# Mutating a minibinder against a Streptomyces NUDIX domain-containing protein

The starting design is a 68-residue minibinder that lays its second helix across strands and loops of a NUDIX domain-containing protein from Streptomyces.

Target sequence, possibly one domain of the protein: MKERVRAVLITPAHTMLIIRRTVPGRDVYHVLVGGGIEDGDPTPEAALHREIHEEIAGKAHIVRLLGTLADTEREEIQHVYLAEVRTWAFDDRTGSEFTRVDRGTYELVETPLTTPEALAALNLQPPSVLPLIQEVMSEWA

Starting binder: MSLEGFIEYYKRVMRGAPEEDLEFLFEFYMEMLLARFGGQLSPEEIERIRRAMREVKERVLRELRRRQ

Predicted structure:
């Protein structure tokens, strides 16, 4: 069973940082920042700090585990955390010719946490992260 | 969320945080307060609130060190 860590990353602007994927022949979708736990990671939280640093040059405060999602078809487990980030590096891949390759693009975007409908429109993958993010939104209602 | 509700939420977060996170959290929530409420606050009100939020941080820090 492959283990991954993911972060719902909240900024001081009360926005969420996510990865937009644009792949030829596929609808745009979004994923949370994160990745696989590696042998050198002493804990899932350490893996998450490493992934946040690697993907967005960010340093975050991990607030809590929101939930663990199983995908038996892919033999994966995803641990989804709530985390707060103050600084990060924005990687704008849409401004280079590499954004037109068949493998698609990865783009860090900052999106408001406004309504359940706006979140659903993001086409987050896997879709099971959506209820966890909605729980975070309800704390601020 | 009201300004008063925001401050109460901040207090809960700080009381539950480890010592090493207190400065990060103070700065994070102060920045968030300014983003959400700063346009409706005078500079004097902002500084009063900043002092109050810092005092919460310092109180939590003292309590944590007392338990050591």
């Amino acid at each position: 069973m492959k283990e991954r860590v993911r972060a719902v990353l909240i900024t001081p602007a009360h926005t969420m940082l996510i990865i937009r994927r644009t792949v030829p022949g596929r609808d745009v979708y979004h994923v949370l920042v994160g990745g696989g736990i590696e042998d050198g990671d002493p804990t899932p939280e350490a893996a998450l700090h490493r992934e946040i640093h690697e993907e967005i040059a960010g340093k975050a405060h991990i607030v809590r585990l929101l939930g663990t999602l199983a995908d038996t078809e892919r033999e994966e487990i995803q641990h989804v955390y709530l985390a707060e980030v103050r600084t990060w590096a924005f990687d704008d891949r849409t401004g280079s010719e590499f954004t037109r390759v068949d493998r698609g693009t990865y783009e860090l975007v900052e999106t408001p946490l406004t309504t359940p409908e706006a979140l659903a429109a993001l086409n987050l993958q896997p879709p099971s992260v959506l209820p966890l993010i909605q729980e975070v939104m309800s704390e601020w209602a | 969320m009201s300004l008063e509700g925001f401050i109460e939420y901040y207090k809960r977060v700080m009381r539950g945080a480890p010592e090493e996170d207190l400065e990060f959290l103070f700065e994070f929530y102060m920045e968030m307060l300014l983003a959400r409420f700063g346009g409706q606050l005078s500079p004097e009100e902002i500084e009063r609130i900043r002092r109050a939020m810092r005092e919460v941080k310092e109180r939590v820090l003292r309590e944590l060190r007392r338990r050591q």

On the binder's helix 2, Phe24 and Phe28 cover target residues Glu84, Val85 and Arg86. Binder Asp21 and Tyr29 form hydrogen bonds to target His61 and Glu84, respectively. Binder Met1, Phe6, Tyr9, Met32 and Arg36 gather around target Trp140.

All structures and binding effects here come from computation, not experiment. Each mutant is built on and compared with the current lead, the best design so far.

## Glu31 to Arg

What does reversing the charge at binder position 31 do?

Prediction: The modelled interaction gets weaker. Glu31 rests against target Pro12 and forms a salt bridge with target Arg86. Arginine would put like charges together, a plausible cause, though the mutant cannot be placed reliably. Glu31 stays.

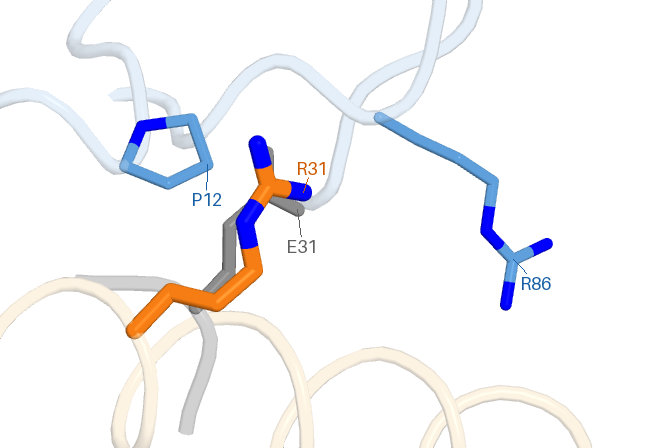
Glu31 to Arg beside target Pro12 and Arg86, with the old side chain gray, the new one orange and target residues blue. Dashes in these pictures mark polar contacts in a single prediction; the discussion ignores those that don't recur across predictions.

## Leu34 to Lys

What if lysine replaces this leucine on helix 2?

Prediction: The mutant performs about the same in silico. Neither side chain keeps contact with the target, which probably explains the tolerance. Leu34 is retained.

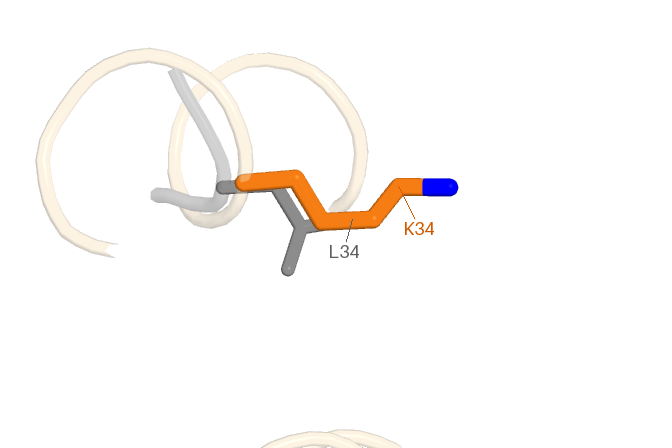
Leu34 to Lys, with no target residue near enough to draw.

## Phe24 to Tyr and Glu31 to Asp

How does the binder fare with an added hydroxyl and a shorter acid?

Prediction: It is expected to be a weaker binder, and neither mutation is kept. Phe24 fits against target His61, Glu84, Val85 and Arg86, where a hydroxyl may be hard to accommodate. Asp31 may reach target Arg86 less easily than glutamate does. The mutant's position is uncertain, and either mutation could be responsible.

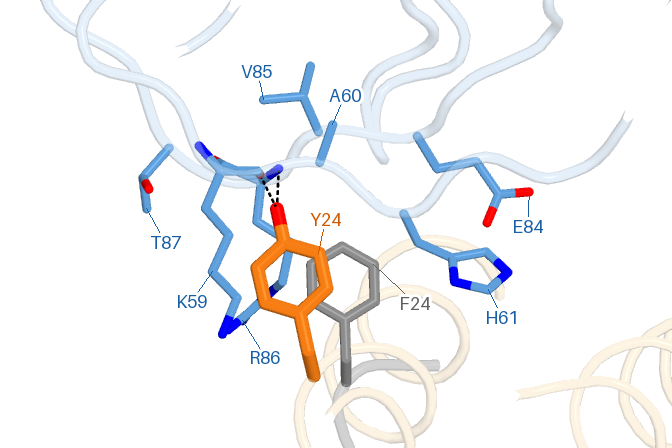
Phe24 to Tyr among target residues including His61, Glu84, Val85 and Arg86.

## Met32 to Ile and Arg36 to Glu

What follows from a branched side chain at 32 and an acid at 36?

Prediction: The mutant underperforms badly in silico and is dropped. Both original residues touch target Trp140, and Met32 also meets target Pro12. No dependable binding arrangement emerges afterward. The shorter replacements may lose that packing, but their effects cannot be separated.

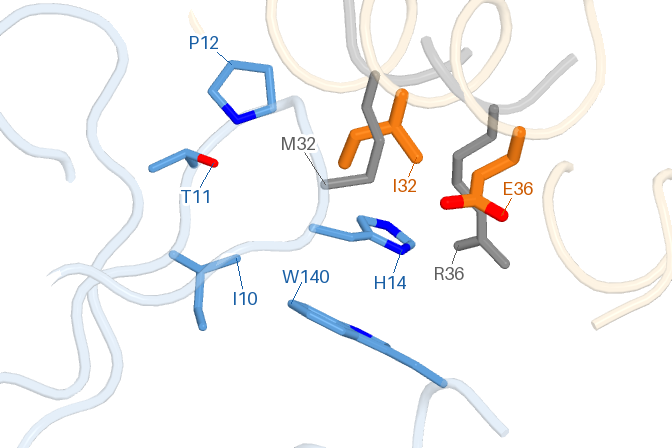
Met32 to Ile and Arg36 to Glu near target Pro12, His14 and Trp140.

## Phe28 to Ile

What happens when this aromatic ring becomes a smaller aliphatic group?

Prediction: The predicted effect is strongly negative. Phe28 spans two target segments, Ile10 through Pro12 and Glu84 through Arg86. Isoleucine is also hydrophobic but probably lacks the breadth to bridge them, and the mutant finds no convincing fit. Phe28 stays.

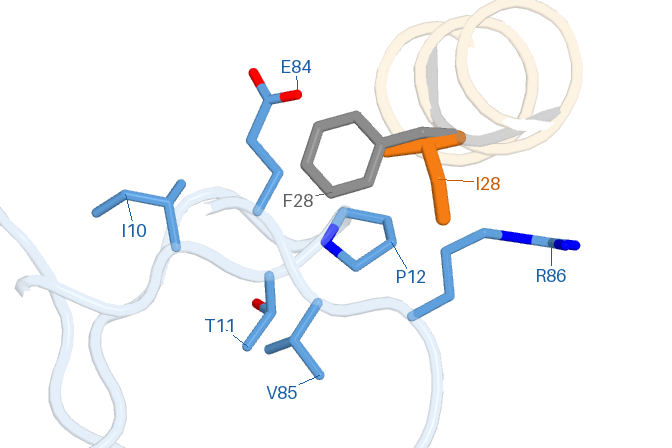
Phe28 to Ile, laid onto the earlier design's pose, with target Ile10 through Pro12 and Glu84 through Arg86.

## Arg36 to Leu

How does leucine compare with arginine at position 36?

Prediction: The mutant outperforms the starting design in silico and becomes the current lead. Arg36 lies against target Trp140, whereas Leu36 only grazes target His14 and Trp140. These contacts do not explain the gain. A moderately sized, uncharged residue that favors helices may simply suit this edge of the interface.

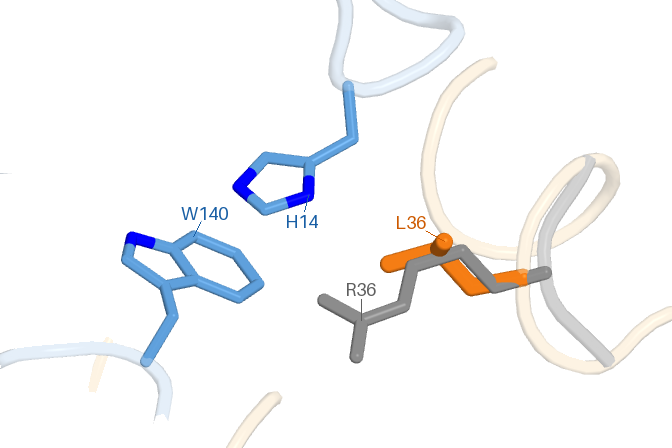
Arg36 to Leu beside target His14 and Trp140.

## Phe24 to Glu and Glu27 to Asp

What comes of trading a ring for an acid while shortening a nearby side chain?

Prediction: The modelled interaction weakens, so the current lead stands. Phe24 contacts target His61, Glu84 and Arg86, and Glu27 leans on that same arginine. Glu24 would remove aromatic packing and bring negative charge near target Glu84. That is a possible cause, but the mutations come together and the new geometry is unresolved.

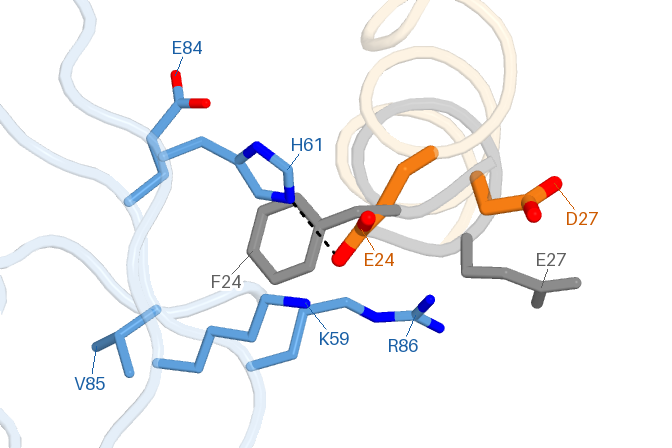
Phe24 to Glu and Glu27 to Asp near target His61, Glu84 and Arg86.

## Leu36 to Trp

What does a large aromatic side chain do at position 36?

Prediction: A weaker binder is expected. Leucine brushes target His14 and Trp140, while the tryptophan mutant has no trustworthy placement. The indole ring may be too bulky for this spot. Leu36 carries forward.

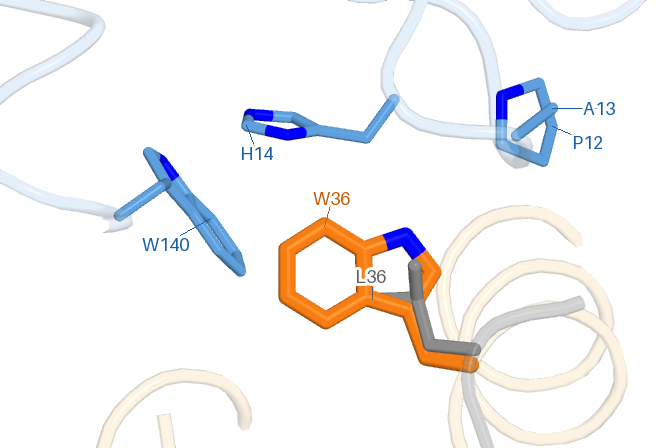
Leu36 to Trp with target Pro12, Ala13, His14 and Trp140.

## Met32 to Lys

What if position 32 stays long and unbranched but gains a positive charge?

Prediction: The modelled interaction gets much stronger, making this the current lead. Lys32 keeps methionine's contacts with target Pro12, His14 and Trp140 and adds a hydrogen bond to that histidine. Its hydrocarbon stem apparently supplies the packing while its amine supplies a polar partner.

Elsewhere, binder Met1 gains backbone hydrogen bonds with target Trp140 and Ala141, and binder Tyr9 reaches target Glu139. Binder Asp21 loses its packing against target His61, and binder Glu31 loses its salt bridge, so that bridge seems dispensable here.

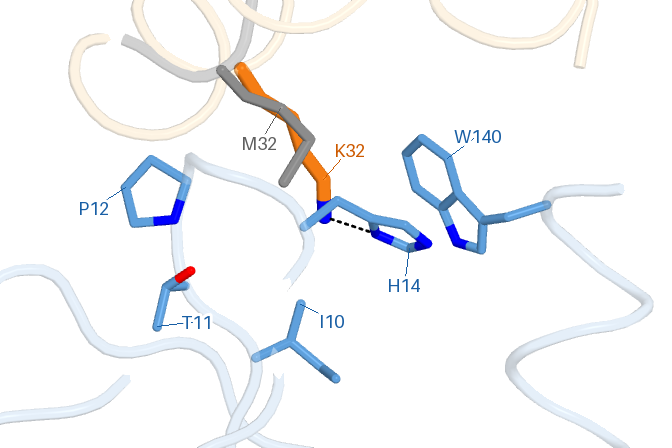
Met32 to Lys near target Pro12, His14 and Trp140.

## Ala35 to His

How does a larger, polar side chain fare at position 35?

Prediction: Expected binding is essentially unchanged. Ala35 only skims target Pro12 and Ala13, while His35 settles against both. The fuller contact brings no clear benefit, and the current lead keeps alanine.

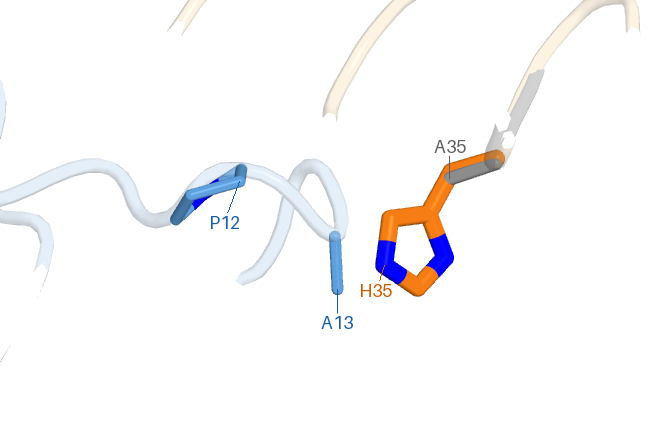
Ala35 to His beside target Pro12 and Ala13.

## Phe6 to Trp and Tyr9 to His

What happens when these rings on helix 1 are exchanged for others?

Prediction: The predicted effect is large and negative, and the pair is discarded. Trp6 keeps phenylalanine's contact with target Trp140 and adds target His14, while binder Lys32 stops packing against that histidine. His9 loses tyrosine's hold on target Glu139 and Trp140. Crowding at 6, lost reach at 9 or both may be responsible, even though binder Glu31 regains its salt bridge.

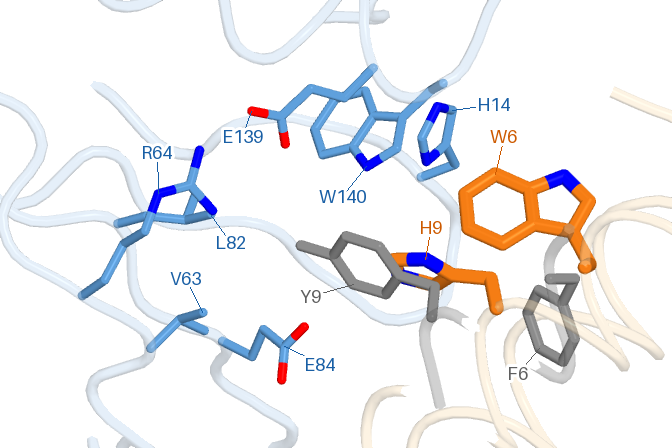
Phe6 to Trp and Tyr9 to His among target residues including His14, Glu139 and Trp140.

## Gly5 to Lys and Ala35 to His

What does histidine at 35 do alongside a lysine in helix 1?

Prediction: This mutant is expected to be a stronger binder, and both mutations enter the current lead. His35 again rests on target Pro12 and Ala13, while neither glycine nor lysine at 5 makes lasting target contact. Binder Glu31 recovers its salt bridge, and binder Met1 loses its backbone hydrogen bond to target Trp140.

Because His35 alone is neutral, Lys5 seems to matter, by itself or in combination. Replacing flexible glycine may steady helix 1, though the contacts cannot show this.

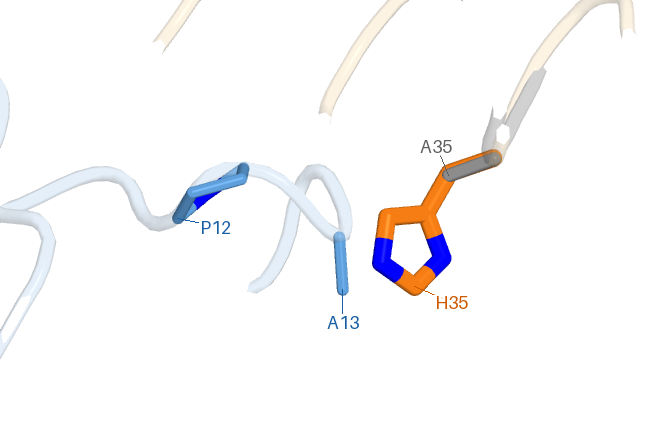
Ala35 to His with target Pro12 and Ala13.

## Glu27 to Asp

What does shortening this acid do on its own?

Prediction: The predicted effect is roughly neutral, and Glu27 stays. Asp27 maintains contact with target Arg86 and adds a salt bridge to it, without evident gain. This points to Phe24 to Glu as the likelier problem in the earlier pair, although the current lead has since changed.

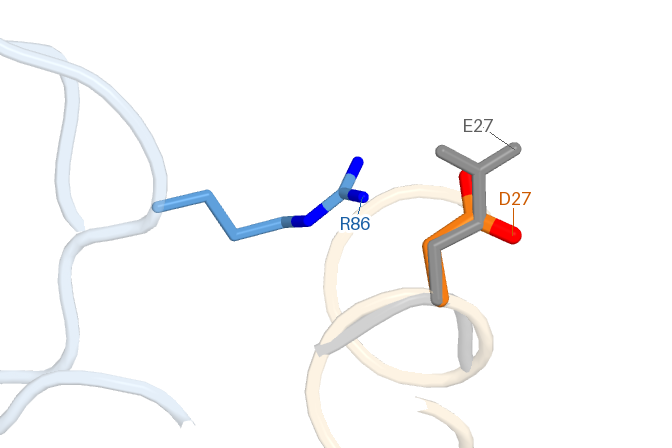
Glu27 to Asp beside target Arg86.

## Lys32 to Met

How does the current lead respond when methionine returns?

Prediction: The mutant underperforms by a wide margin in silico. Met32 still touches target Pro12, His14 and Trp140, but the hydrogen bond to the histidine disappears. Binder Tyr9 also loses target Glu139, and binder Phe24 loses target Val85. The reversal supports a role for lysine's polar tip, and Lys32 is kept.

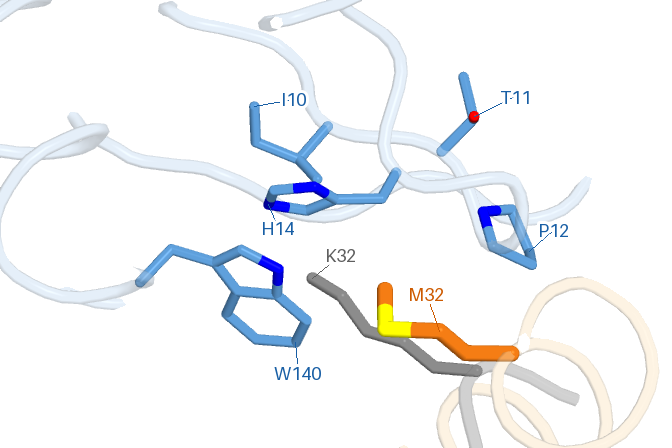
Lys32 to Met near target Pro12, His14 and Trp140.

## Met1 to Arg and Phe6 to Val

What follows from a charged first side chain and a smaller one at 6?

Prediction: The modelled interaction gets much weaker, so neither is adopted. Met1 and Phe6 both nestle against target Trp140. Val6 still contacts it, but Arg1 only grazes it and target Ala141. Binder Leu36 also loses that tryptophan, and binder Tyr9 loses target Glu139. Together, the mutations probably loosen the nonpolar enclosure around the target's indole ring.

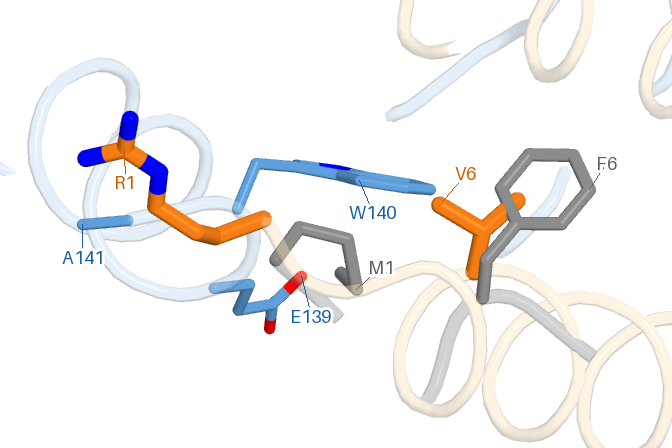
Met1 to Arg and Phe6 to Val with target Glu139, Trp140 and Ala141.

## Asp21 to Leu

What if this acid on helix 2 becomes nonpolar?

Prediction: A far weaker binder is expected. Asp21 forms a hydrogen bond with target His61, which leucine's side chain cannot do. Losing this polar anchor is a likely cause, though the mutant's placement is too uncertain to confirm it. Asp21 stays.

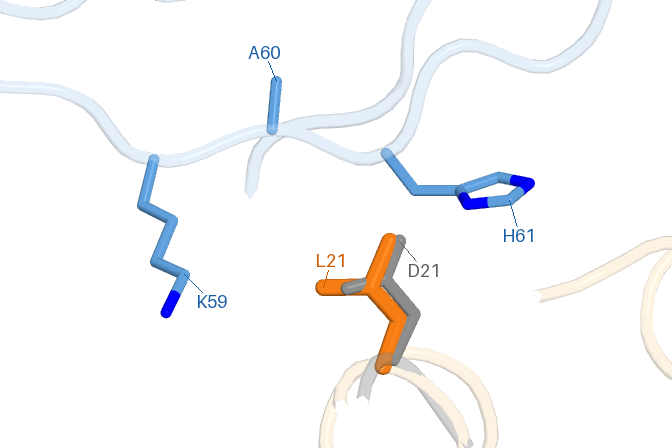
Asp21 to Leu, laid onto the earlier design's pose, with target Lys59, Ala60 and His61.

## The final design: Gly5 to Lys, Met32 to Lys, Ala35 to His and Arg36 to Leu

The best design overall carries these four mutations. It far outperforms the starting design in silico, and its interface is modelled with confidence.

Final binder: MSLEKFIEYYKRVMRGAPEEDLEFLFEFYMEKLLHLFGGQLSPEEIERIRRAMREVKERVLRELRRRQ

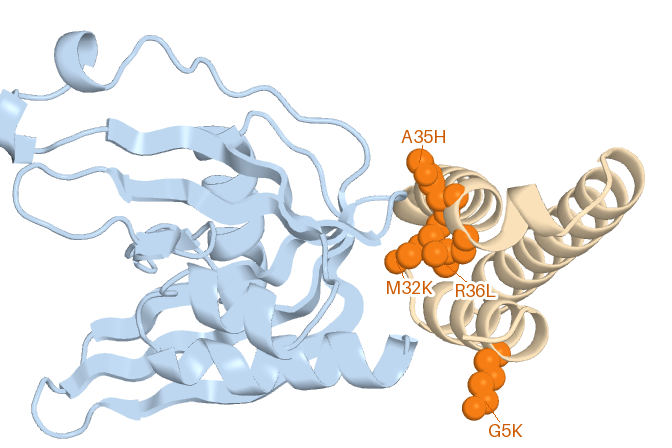
The whole final complex, with the target pale blue, the binder pale orange and side chains that differ from the start as orange spheres.

## What this target wants from a binder

The predictions favor an aromatic center on helix 2, with Phe28 bridging the target segments around Pro12 and Val85 and, less certainly, Phe24 beside it. They also favor polar anchors on either side: Asp21 for target His61, and Lys32, which combines packing with a hydrogen bond, for target His14. Binder Tyr29 bonds to target Glu84, but its importance is untested.

Around target Trp140, the favored binder residues are Met1, Phe6 and Tyr9, judging from paired mutations, with a medium-sized leucine at 36. Near target Arg86, glutamate suits binder position 31, and either acid serves at 27. Lys5 and His35 are favored as a pair.

The predictions argue against shrinking Phe28, putting nonpolar residues at 21 or 32, placing arginine at 31 or tryptophan at 36, and disturbing the cluster around target Trp140. An added contact alone does not ensure stronger predicted binding.